# Designing a minibinder against OIG-1

The target is the immunoglobulin domain-containing protein OIG-1 from Caenorhabditis elegans: KSSHIEDLDFTDHTNGSPKISRSSYFKQDFRLGYKLKLFCESSGNPRPQIVWYHRGVEVNPDHNRTIRFSIHGDTVSSHLEVDPTSIGDKGEYECVATNLKGSRVKKFLTDYQY

The starting design is a helical minibinder of 91 residues: SIEDLIREALRAAEEVLRNDTARARRRLRRRMRRLLREIKEAGSDDEDLKIIARNIKLARAEKLPRSVFRSNLKVLVQVIENYLAKREAQQ

Structure prediction before any mutation:
């Protein structure tokens, strides 16, 4: 069940528009220097694409950030891993699932602990 | 032609994705509005044009978070590129 604003739908609901089927919990704290892992899974027809954002800026893979995708039928899942983390990795993350019929977003809020 | 308008919208969308400025967004809005109008006036049963029009409407929706706007815009670019590739293959 969605009990928070992190499951936002910004499209007309049509047959096959994206839905978030599984994801990490909304609050995802991390210890500085250790890893942060976020997970998001979406289904739809056509199968959605997932793009990760941090504070409104698209997350691209680099030395410390990896993004994996797994595909099964009409479903795509994705893991975003930040390792090692730094102070700048805190804040709002979003997984945005899209296809030509619409989009669905899942939000996460992260903060660090020493 | 509609194809010219499609290519102009594509370039404007790519500019926003590359460098998201107010000027780039204004140019994109103008190109999308013009293209949407021409598709509607043509009244075509062309399914590919209908898909382009739908995705223009998704990208133009009010009060979209930046992330959703950019993701919708990426889909619009893909839809347009598929259309243009299809037309080149038919020649």
């Amino acid at each position: 069940k969605s009990s928070h604003i992190e499951d936002l739908d910004f499209t007309d609901h049509t047959n096959g528009s994206p839905k978030i089927s599984r994801s990490s919990y909304f609050k995802q704290d991390f210890r500085l220097g250790y890893k942060l892992k976020l997970f998001c899974e979406s289904s739809g027809n056509p199968r959605p694409q997932i793009v990760w954002y941090h504070r409104g800026v698209e997350v691209n893979p680099d030395h410390n950030r990896t993004i994996r995708f797994s595909i099964h039928g009409d479903t795509v899942s994705s893991h975003l891993e930040v390792d090692p983390t730094s102070i700048g990795d805190k804040g709002e993350y979003e997984c945005v699932a899209t296809n030509l019929k619409g989009s669905r977003v899942k939000k996460f809020l992260t903060d660090y602990q020493y | 032609s509609i194809e010219d308008l499609i290519r102009e919208a594509l370039r404007a969308a790519e500019e926003v994705l590359r460098n998201d400025t107010a000027r780039a967004r204004r140019r994109l809005r103008r190109r999308m509005r013009r293209l949407l109008r021409e598709i509607k006036e043509a009244g075509s049963d062309d399914e590919d044009l209908k898909i382009i029009a739908r995705n223009i409407k998704l990208a133009r929706a009010e009060k979209l978070p930046r992330s959703v706007f950019r993701s919708n815009l990426k889909v619009l670019v893909q839809v347009i590129e598929n259309y243009l590739a299809k037309r080149e293959a038919q020649q």

The site on the target spans strands and loops. Its strand residues include the aromatic Phe10 and Tyr53, the aliphatic Val51, Val96 and Val105, and the polar Gln49, Glu94, Thr98 and Ser103. The loops add Asp12, Gly56 to Glu58, and Asn99 to Gly102.

All structures and binding effects described here are computed, not measured. Each step makes substitutions in the parent sequence, meaning the best design so far, and is judged against it. The first parent is the starting design, which cannot be placed on the target with confidence.

1. What does R70H/S71H do, putting two histidines in the binder's fourth helix, where Arg70 and Ser71 have no assignable contacts? The pair is predicted to be deleterious and is dropped. The binder still lacks a reliable pose, so no contact explains the loss.

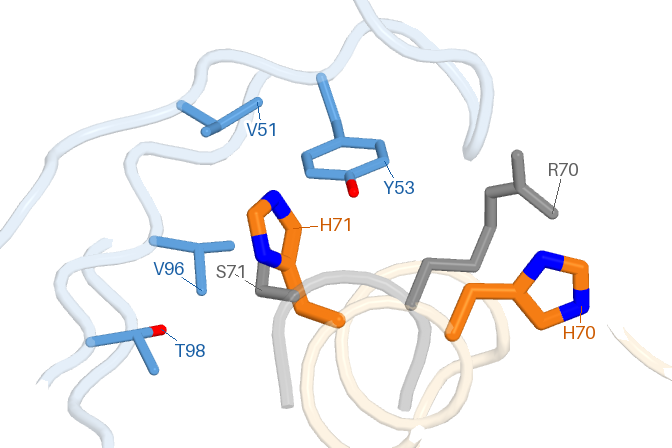
R70H/S71H near target Val51, Tyr53, Val96 and Thr98, with old side chains in gray, new ones in orange and target residues in blue. The close-ups each come from a single predicted structure, whose polar contacts are dashed; the text counts only contacts that most of the models share.

2. How does R70H/S71A fare, with the same histidine at 70 and a small alanine at 71? This too is predicted to be deleterious, and the parent sequence stays. The placement remains uncertain, and because both steps alter both positions, neither position can be blamed alone.

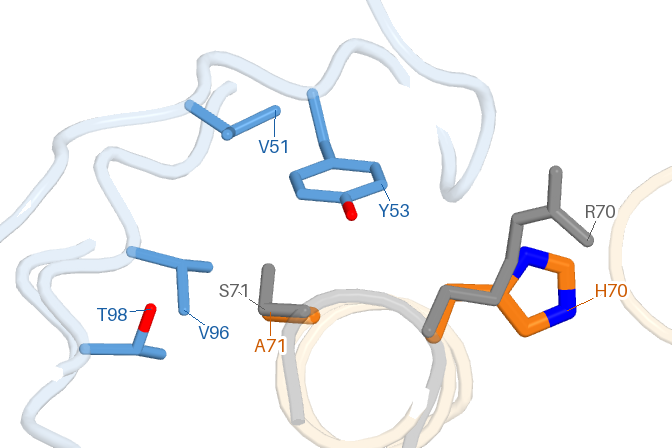
R70H/S71A with target Val51, Tyr53, Val96 and Thr98.

3. What follows from L58Q/R66M, which makes Leu58 in the binder's third helix polar and removes the charge of Arg66 in the fourth, neither having a known partner? The predicted effect is neutral, and the pair is not kept. No dependable pose emerges to interpret.

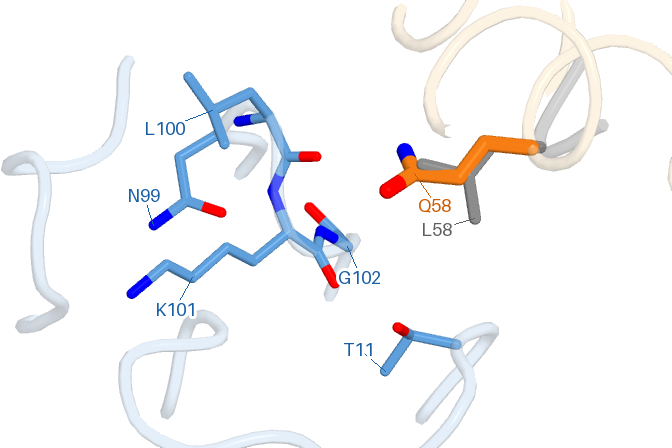
L58Q beside target Thr11 and the loop from Asn99 to Gly102.

4. What about N55I/V68Q, which makes the binder's Asn55 hydrophobic and its Val68 polar, again without established contacts to go on? The step is predicted to be deleterious and is discarded. With the binder still unplaced, the structural cause is unknown.

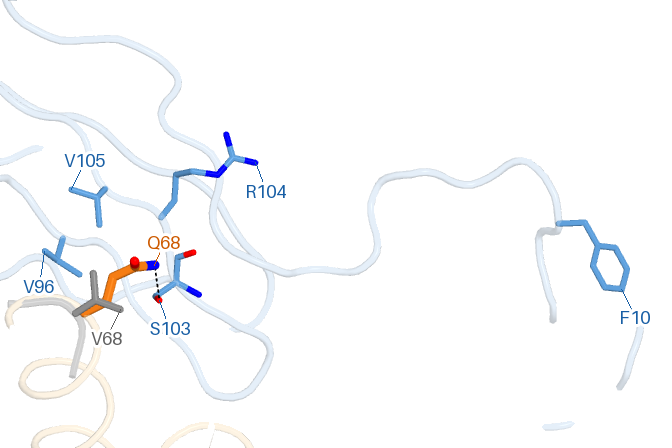
V68Q among target Phe10, Val96, Ser103 and Val105.

5. How does the still unplaced binder respond to E62Q/R70H, which neutralizes Glu62 in the third helix and again replaces Arg70? This combination is predicted to be beneficial and becomes the parent sequence. A credible pose appears, with binder His70 resting against target Tyr53 and binder Gln62 making no lasting contact. An imidazole ring is a plausible partner for an aromatic side chain. Yet R70H also features in two losing steps, so the gain may depend on keeping Ser71, on losing the charge at 62, or on both.

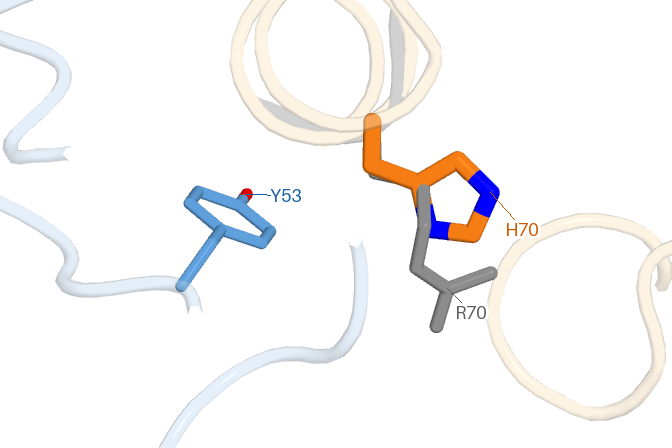
R70H next to target Tyr53.

6. What happens with K63H/V68L, given that binder Lys63, in a loop, only grazes target Ser3, while binder Val68 sits against target Phe10 and Val105? The prediction is strongly deleterious, and the pair is rejected. The binder no longer has a trustworthy placement. Together with step 4, this suggests that position 68 needs both the compactness and the hydrophobicity of valine, although neither step changes it alone.

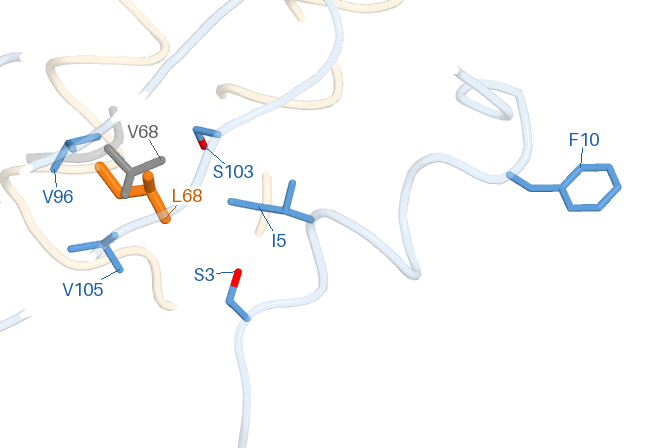
V68L with target Phe10, Val96, Ser103 and Val105.

7. What comes of P65H/N72Q, where the binder's loop residue Pro65 lies against target Phe10 and its Asn72 just brushes target Thr98 and Ser103? The pair is predicted to be beneficial and is carried forward. Binder His65 hydrogen-bonds to target Glu94, and binder Gln72, one methylene longer than asparagine, to target Ser103. The pose shifts, bringing binder Arg54 and Leu58 against target Lys101 and taking binder Leu64 off target Phe10. Either new bond, or the repositioning itself, could account for the gain.

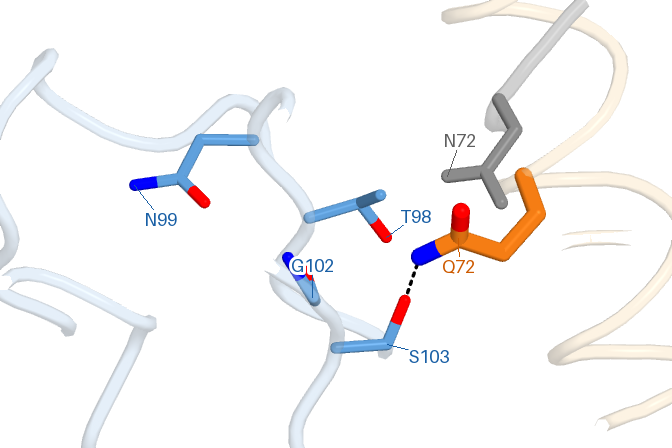
N72Q near target Thr98, Asn99, Gly102 and Ser103.

8. Binder Lys50 has no regular partner, while binder Ser67 lies against target Tyr53, shares a backbone hydrogen bond with it and also bonds to target Glu94. What does K50V/S67V do? It is predicted to be strongly deleterious and is dropped. Binder Val67 touches target Tyr53, Gly56 and Glu94, but both of the serine's bonds are gone. As the pose shifts, binder His65 loses its bond to target Glu94, binder Ser71 its backbone bond to target Tyr53, and binder Arg54 its contact with target Lys101. The likeliest cause is that valine crowds a carboxylate without offering it a hydroxyl, though K50V may contribute.

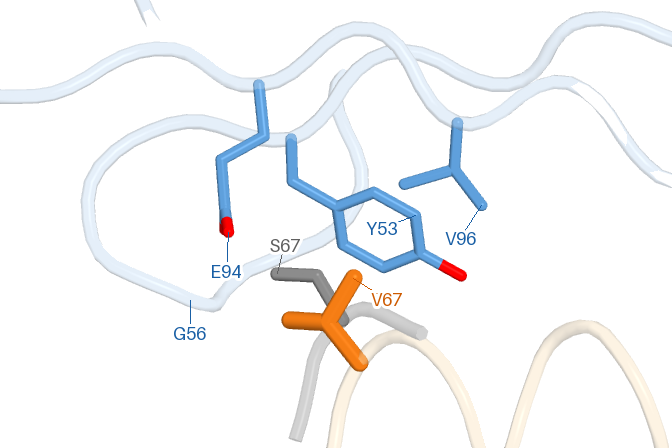
S67V among target Tyr53, Gly56, Glu94 and Val96.

9. How does R54F/Q78H fare, when binder Arg54 leans on target Lys101 and binder Gln78 hydrogen-bonds to target Gln49? The predicted effect is strongly deleterious, so the parent sequence stands. No reliable pose remains. Both substitutions trade a flexible polar side chain for a ring, which may fit these polar surroundings poorly, but their effects cannot be separated.

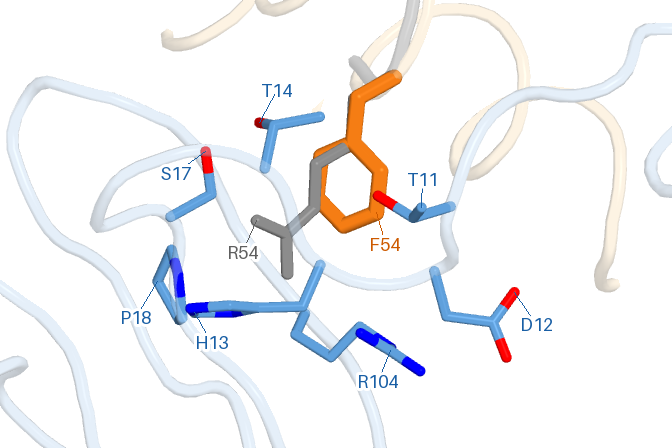
R54F, with the old binder laid onto the new pose, near target Thr11, Asp12, His13 and Arg104.

10. What does Q72F do alone, putting an aromatic ring where binder Gln72 hydrogen-bonds to target Ser103? It is predicted to be deleterious and is not kept. Binder Phe72 settles against target Ser103 and Val105 in a different pose. The added hydrophobic contact apparently does not make up for losing the amide and rearranging the interface.

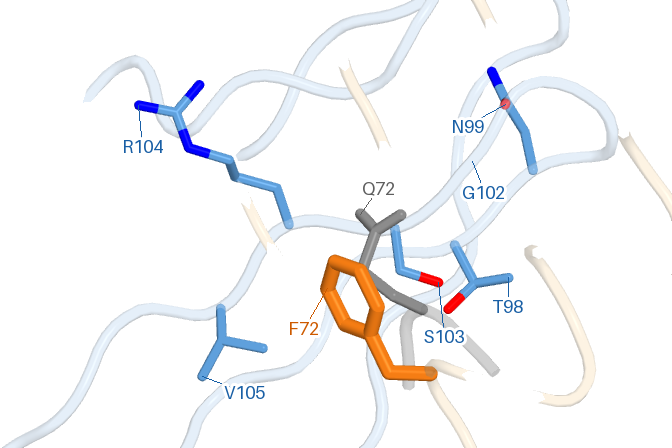
Q72F with target Thr98, Ser103 and Val105.

11. What is the effect of K40E, a charge reversal in the binder's second helix, where Lys40 has no persistent target contact? It is predicted to be neutral, and lysine stays. Glu40 finds no partner either. In a shifted pose, binder Leu58 meets target Asp12, while binder Arg54 leaves target Lys101 and binder His65 loses its bond to target Glu94. That bond may therefore be dispensable.

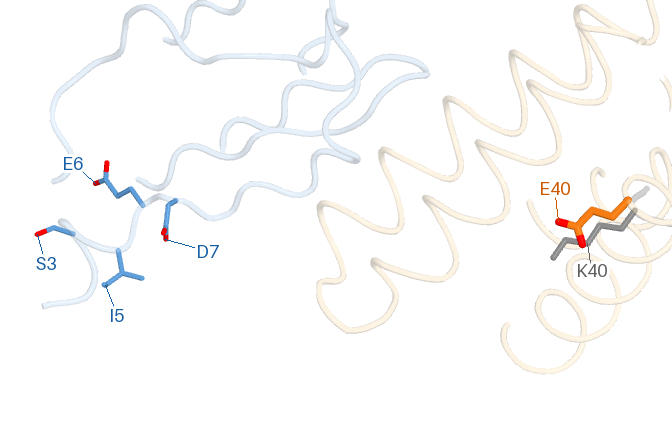
K40E with target Ser3, Ile5, Glu6 and Asp7.

12. Binder Ser71 makes backbone and side-chain hydrogen bonds with target Tyr53 and lies against target Val96. What happens when it changes along with the unengaged Lys40, in K40N/S71L? The step is predicted to be strongly deleterious and is rejected. The binder's position becomes uncertain. Since position 40 tolerates a charge reversal, suspicion falls on Leu71. Histidine, alanine and leucine at 71 all appear in losing pairs, which suggests that serine's hydroxyl matters as well as its small size.

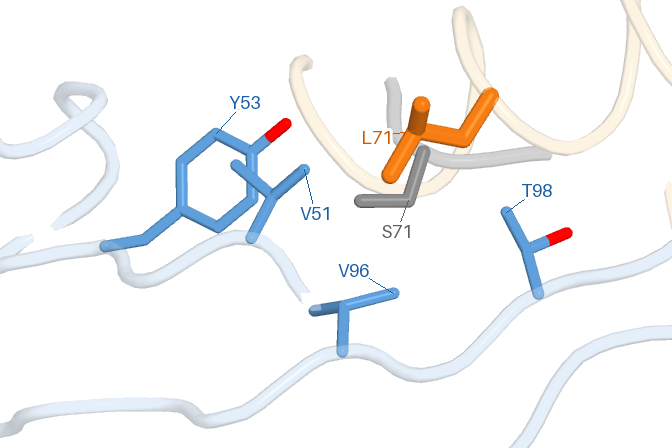
S71L facing target Val51, Tyr53, Val96 and Thr98.

13. What does R54K do, exchanging one positive side chain for another where binder Arg54 contacts target Lys101? The substitution is predicted to be beneficial and enters the parent sequence. Binder Lys54 forms a salt bridge with target Asp12. Made alone, this change earns the credit, probably because a contact between like-charged residues gives way to one between opposite charges.

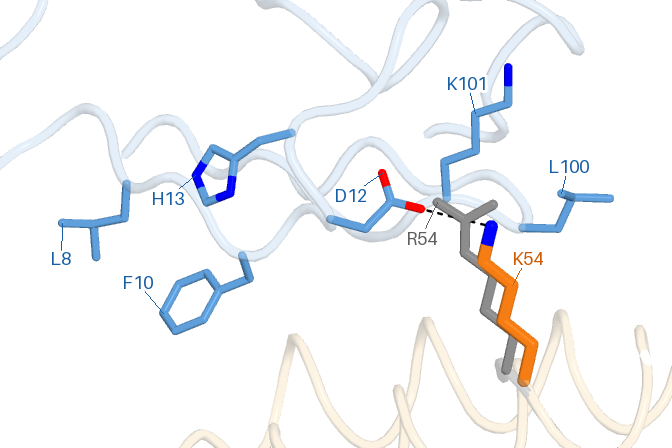
R54K near target Phe10, Asp12, Leu100 and Lys101.

14. How does E38R fare, reversing the charge of binder Glu38, a second-helix residue with no stable target contact? It is predicted to be deleterious and is dropped. Arg38 also stays clear of the target. Elsewhere, binder Asn55 gains a hydrogen bond to the backbone of target Leu100, and binder Arg66 meets target Gly56, so the contacts do not explain the loss. Extra positive charge might disfavor an already arginine-rich helix.

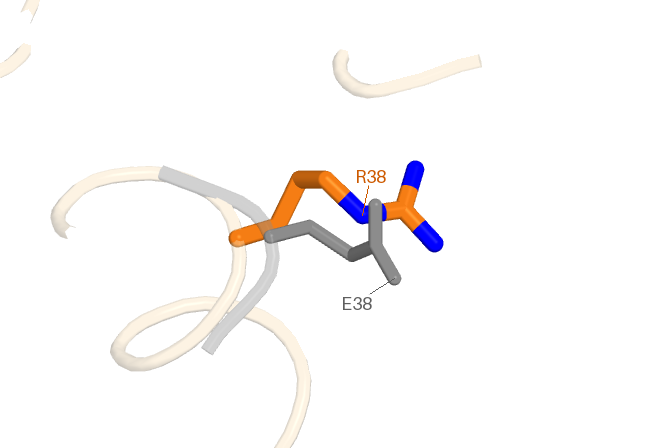
E38R, with no target residue close enough to be drawn.

15. In the current parent sequence, binder Gln72 only skims target Thr98, Asn99, Gly102 and Ser103. What does Q72D do there? The prediction is strongly deleterious, and glutamine stays. The binder can no longer be placed reliably. Aspartate is shorter, charged and less favorable in a helix, and these neutral neighbors probably offer little return for stripping water from it. Even a lightly engaged position can be selective.

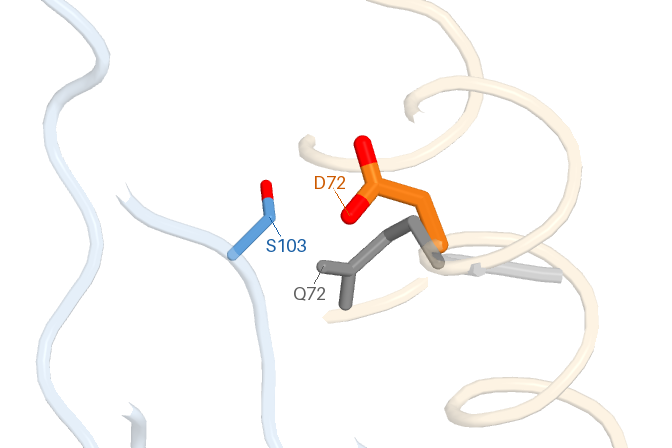
Q72D near target Ser103, with the old binder laid onto the new pose.

16. What results from Q62D/H70R, now that binder Gln62 rests on target Phe10 and binder His70 on target Tyr53? The pair is predicted to be deleterious and is set aside. Binder Arg70 keeps the tyrosine contact and adds a salt bridge to target Glu58, but binder Asp62 disengages. Binder Asn55 and Gln72 gain bonds to the target backbone at Leu100 and Gly102. Against that, binder Lys54 loses its bridge to target Asp12, and binder Arg66 and Ser71 lose backbone hydrogen bonds with target Gly56 and Tyr53. These losses seem to outweigh the gains. As in step 5, glutamine with histidine outranks an acid with arginine.

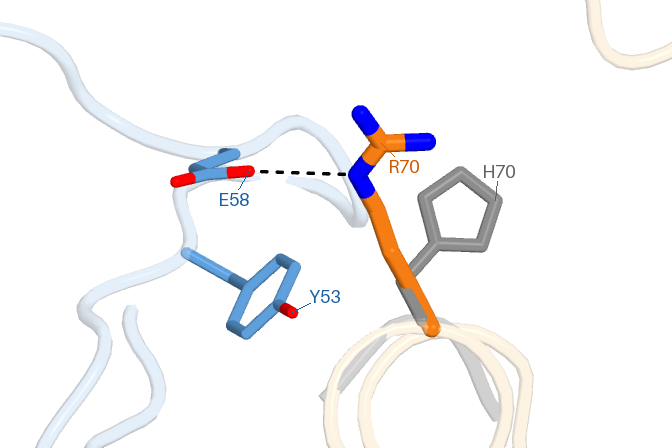
H70R with target Tyr53 and Glu58.

17. What about Q72T/V75L, which alters the lightly engaged binder Gln72 and enlarges binder Val75, seated on target Thr98 and Leu100? It is predicted to be deleterious, leaving the parent sequence unchanged. Binder Thr72 scarcely reaches target Thr98 and Ser103, and binder Leu75 moves onto target Asn99. Binder Ala61 and His65 pick up target Phe10 and Leu8, and binder Leu58 slides from target Lys101 to Leu100. Meanwhile, binder Asn55 loses that leucine and binder Lys54 its salt bridge. The new packing may be a poor exchange, though neither substitution is isolated.

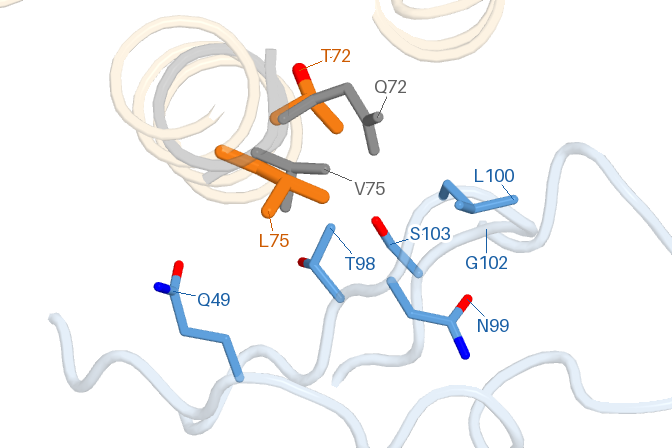
Q72T/V75L near target Gln49, Thr98, Asn99, Leu100 and Ser103.

18. What does N55Q/L64R do, where binder Asn55 lies against target Leu100 and the binder's loop residue Leu64 has no consistent partner? The pair is predicted to be beneficial and is kept. Binder Gln55 retains the contact with target Leu100 and also hydrogen-bonds to its backbone. Binder Arg64 stays free, and binder Arg66 gains packing against target Gly56. Glutamine's longer reach is a plausible explanation, although replacing an unengaged leucine with a polar residue may also help.

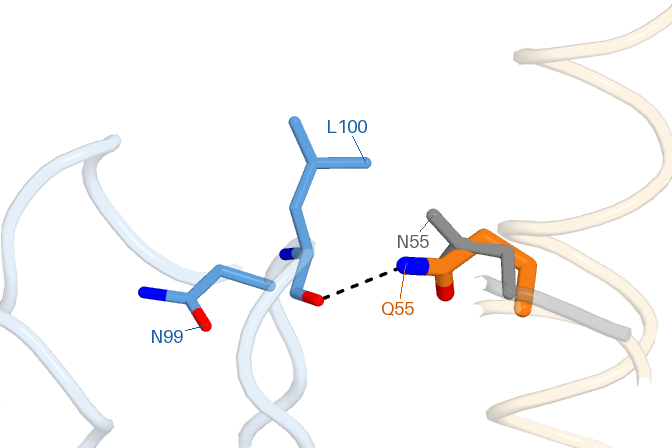
N55Q beside target Asn99 and Leu100.

The best design comes from step 18 and carries R54K/N55Q/E62Q/L64R/P65H/R70H/N72Q. It is predicted to be far better than the start, and its modelled interface is confident.

Its sequence is: SIEDLIREALRAAEEVLRNDTARARRRLRRRMRRLLREIKEAGSDDEDLKIIAKQIKLARAQKRHRSVFHSQLKVLVQVIENYLAKREAQQ

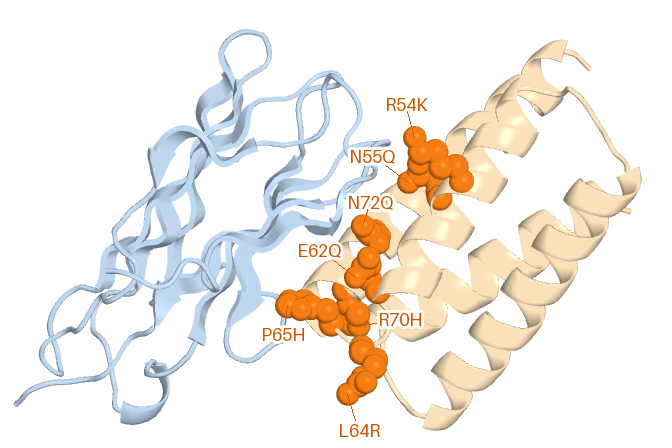
The final complex, with the target in pale blue, the binder in pale orange and side chains that differ from the start as orange spheres.

The predictions favor a binder that lays its fourth helix across the target's strands, with small residues at the center. Binder Ser67 and Ser71 hydrogen-bond with target Tyr53, and Ser67 also with target Glu94, while binder His70 rests on the tyrosine. Compact valines at binder positions 68 and 75 cover target Phe10 and Thr98. Neutral glutamines at 72 and 78 reach target Ser103 and Gln49. Binder Arg66 bonds to the backbone of target Gly56, and binder Lys74 lies on target Val51 while pairing with Glu58.

Around that helix, the predictions favor polar side chains of suitable reach: lysine at 54 for target Asp12, glutamine at 55 for target Leu100, glutamine at 62 for target Phe10, and histidine at 65 for target Phe10 and Glu94. They disfavor aspartate or phenylalanine at binder position 72, and arginine at 38 despite its distance from the site. On the less certain evidence of paired substitutions, they also disfavor replacing either central serine, enlarging either valine, putting rings at 54 and 78, or combining an acid at 62 with arginine at 70.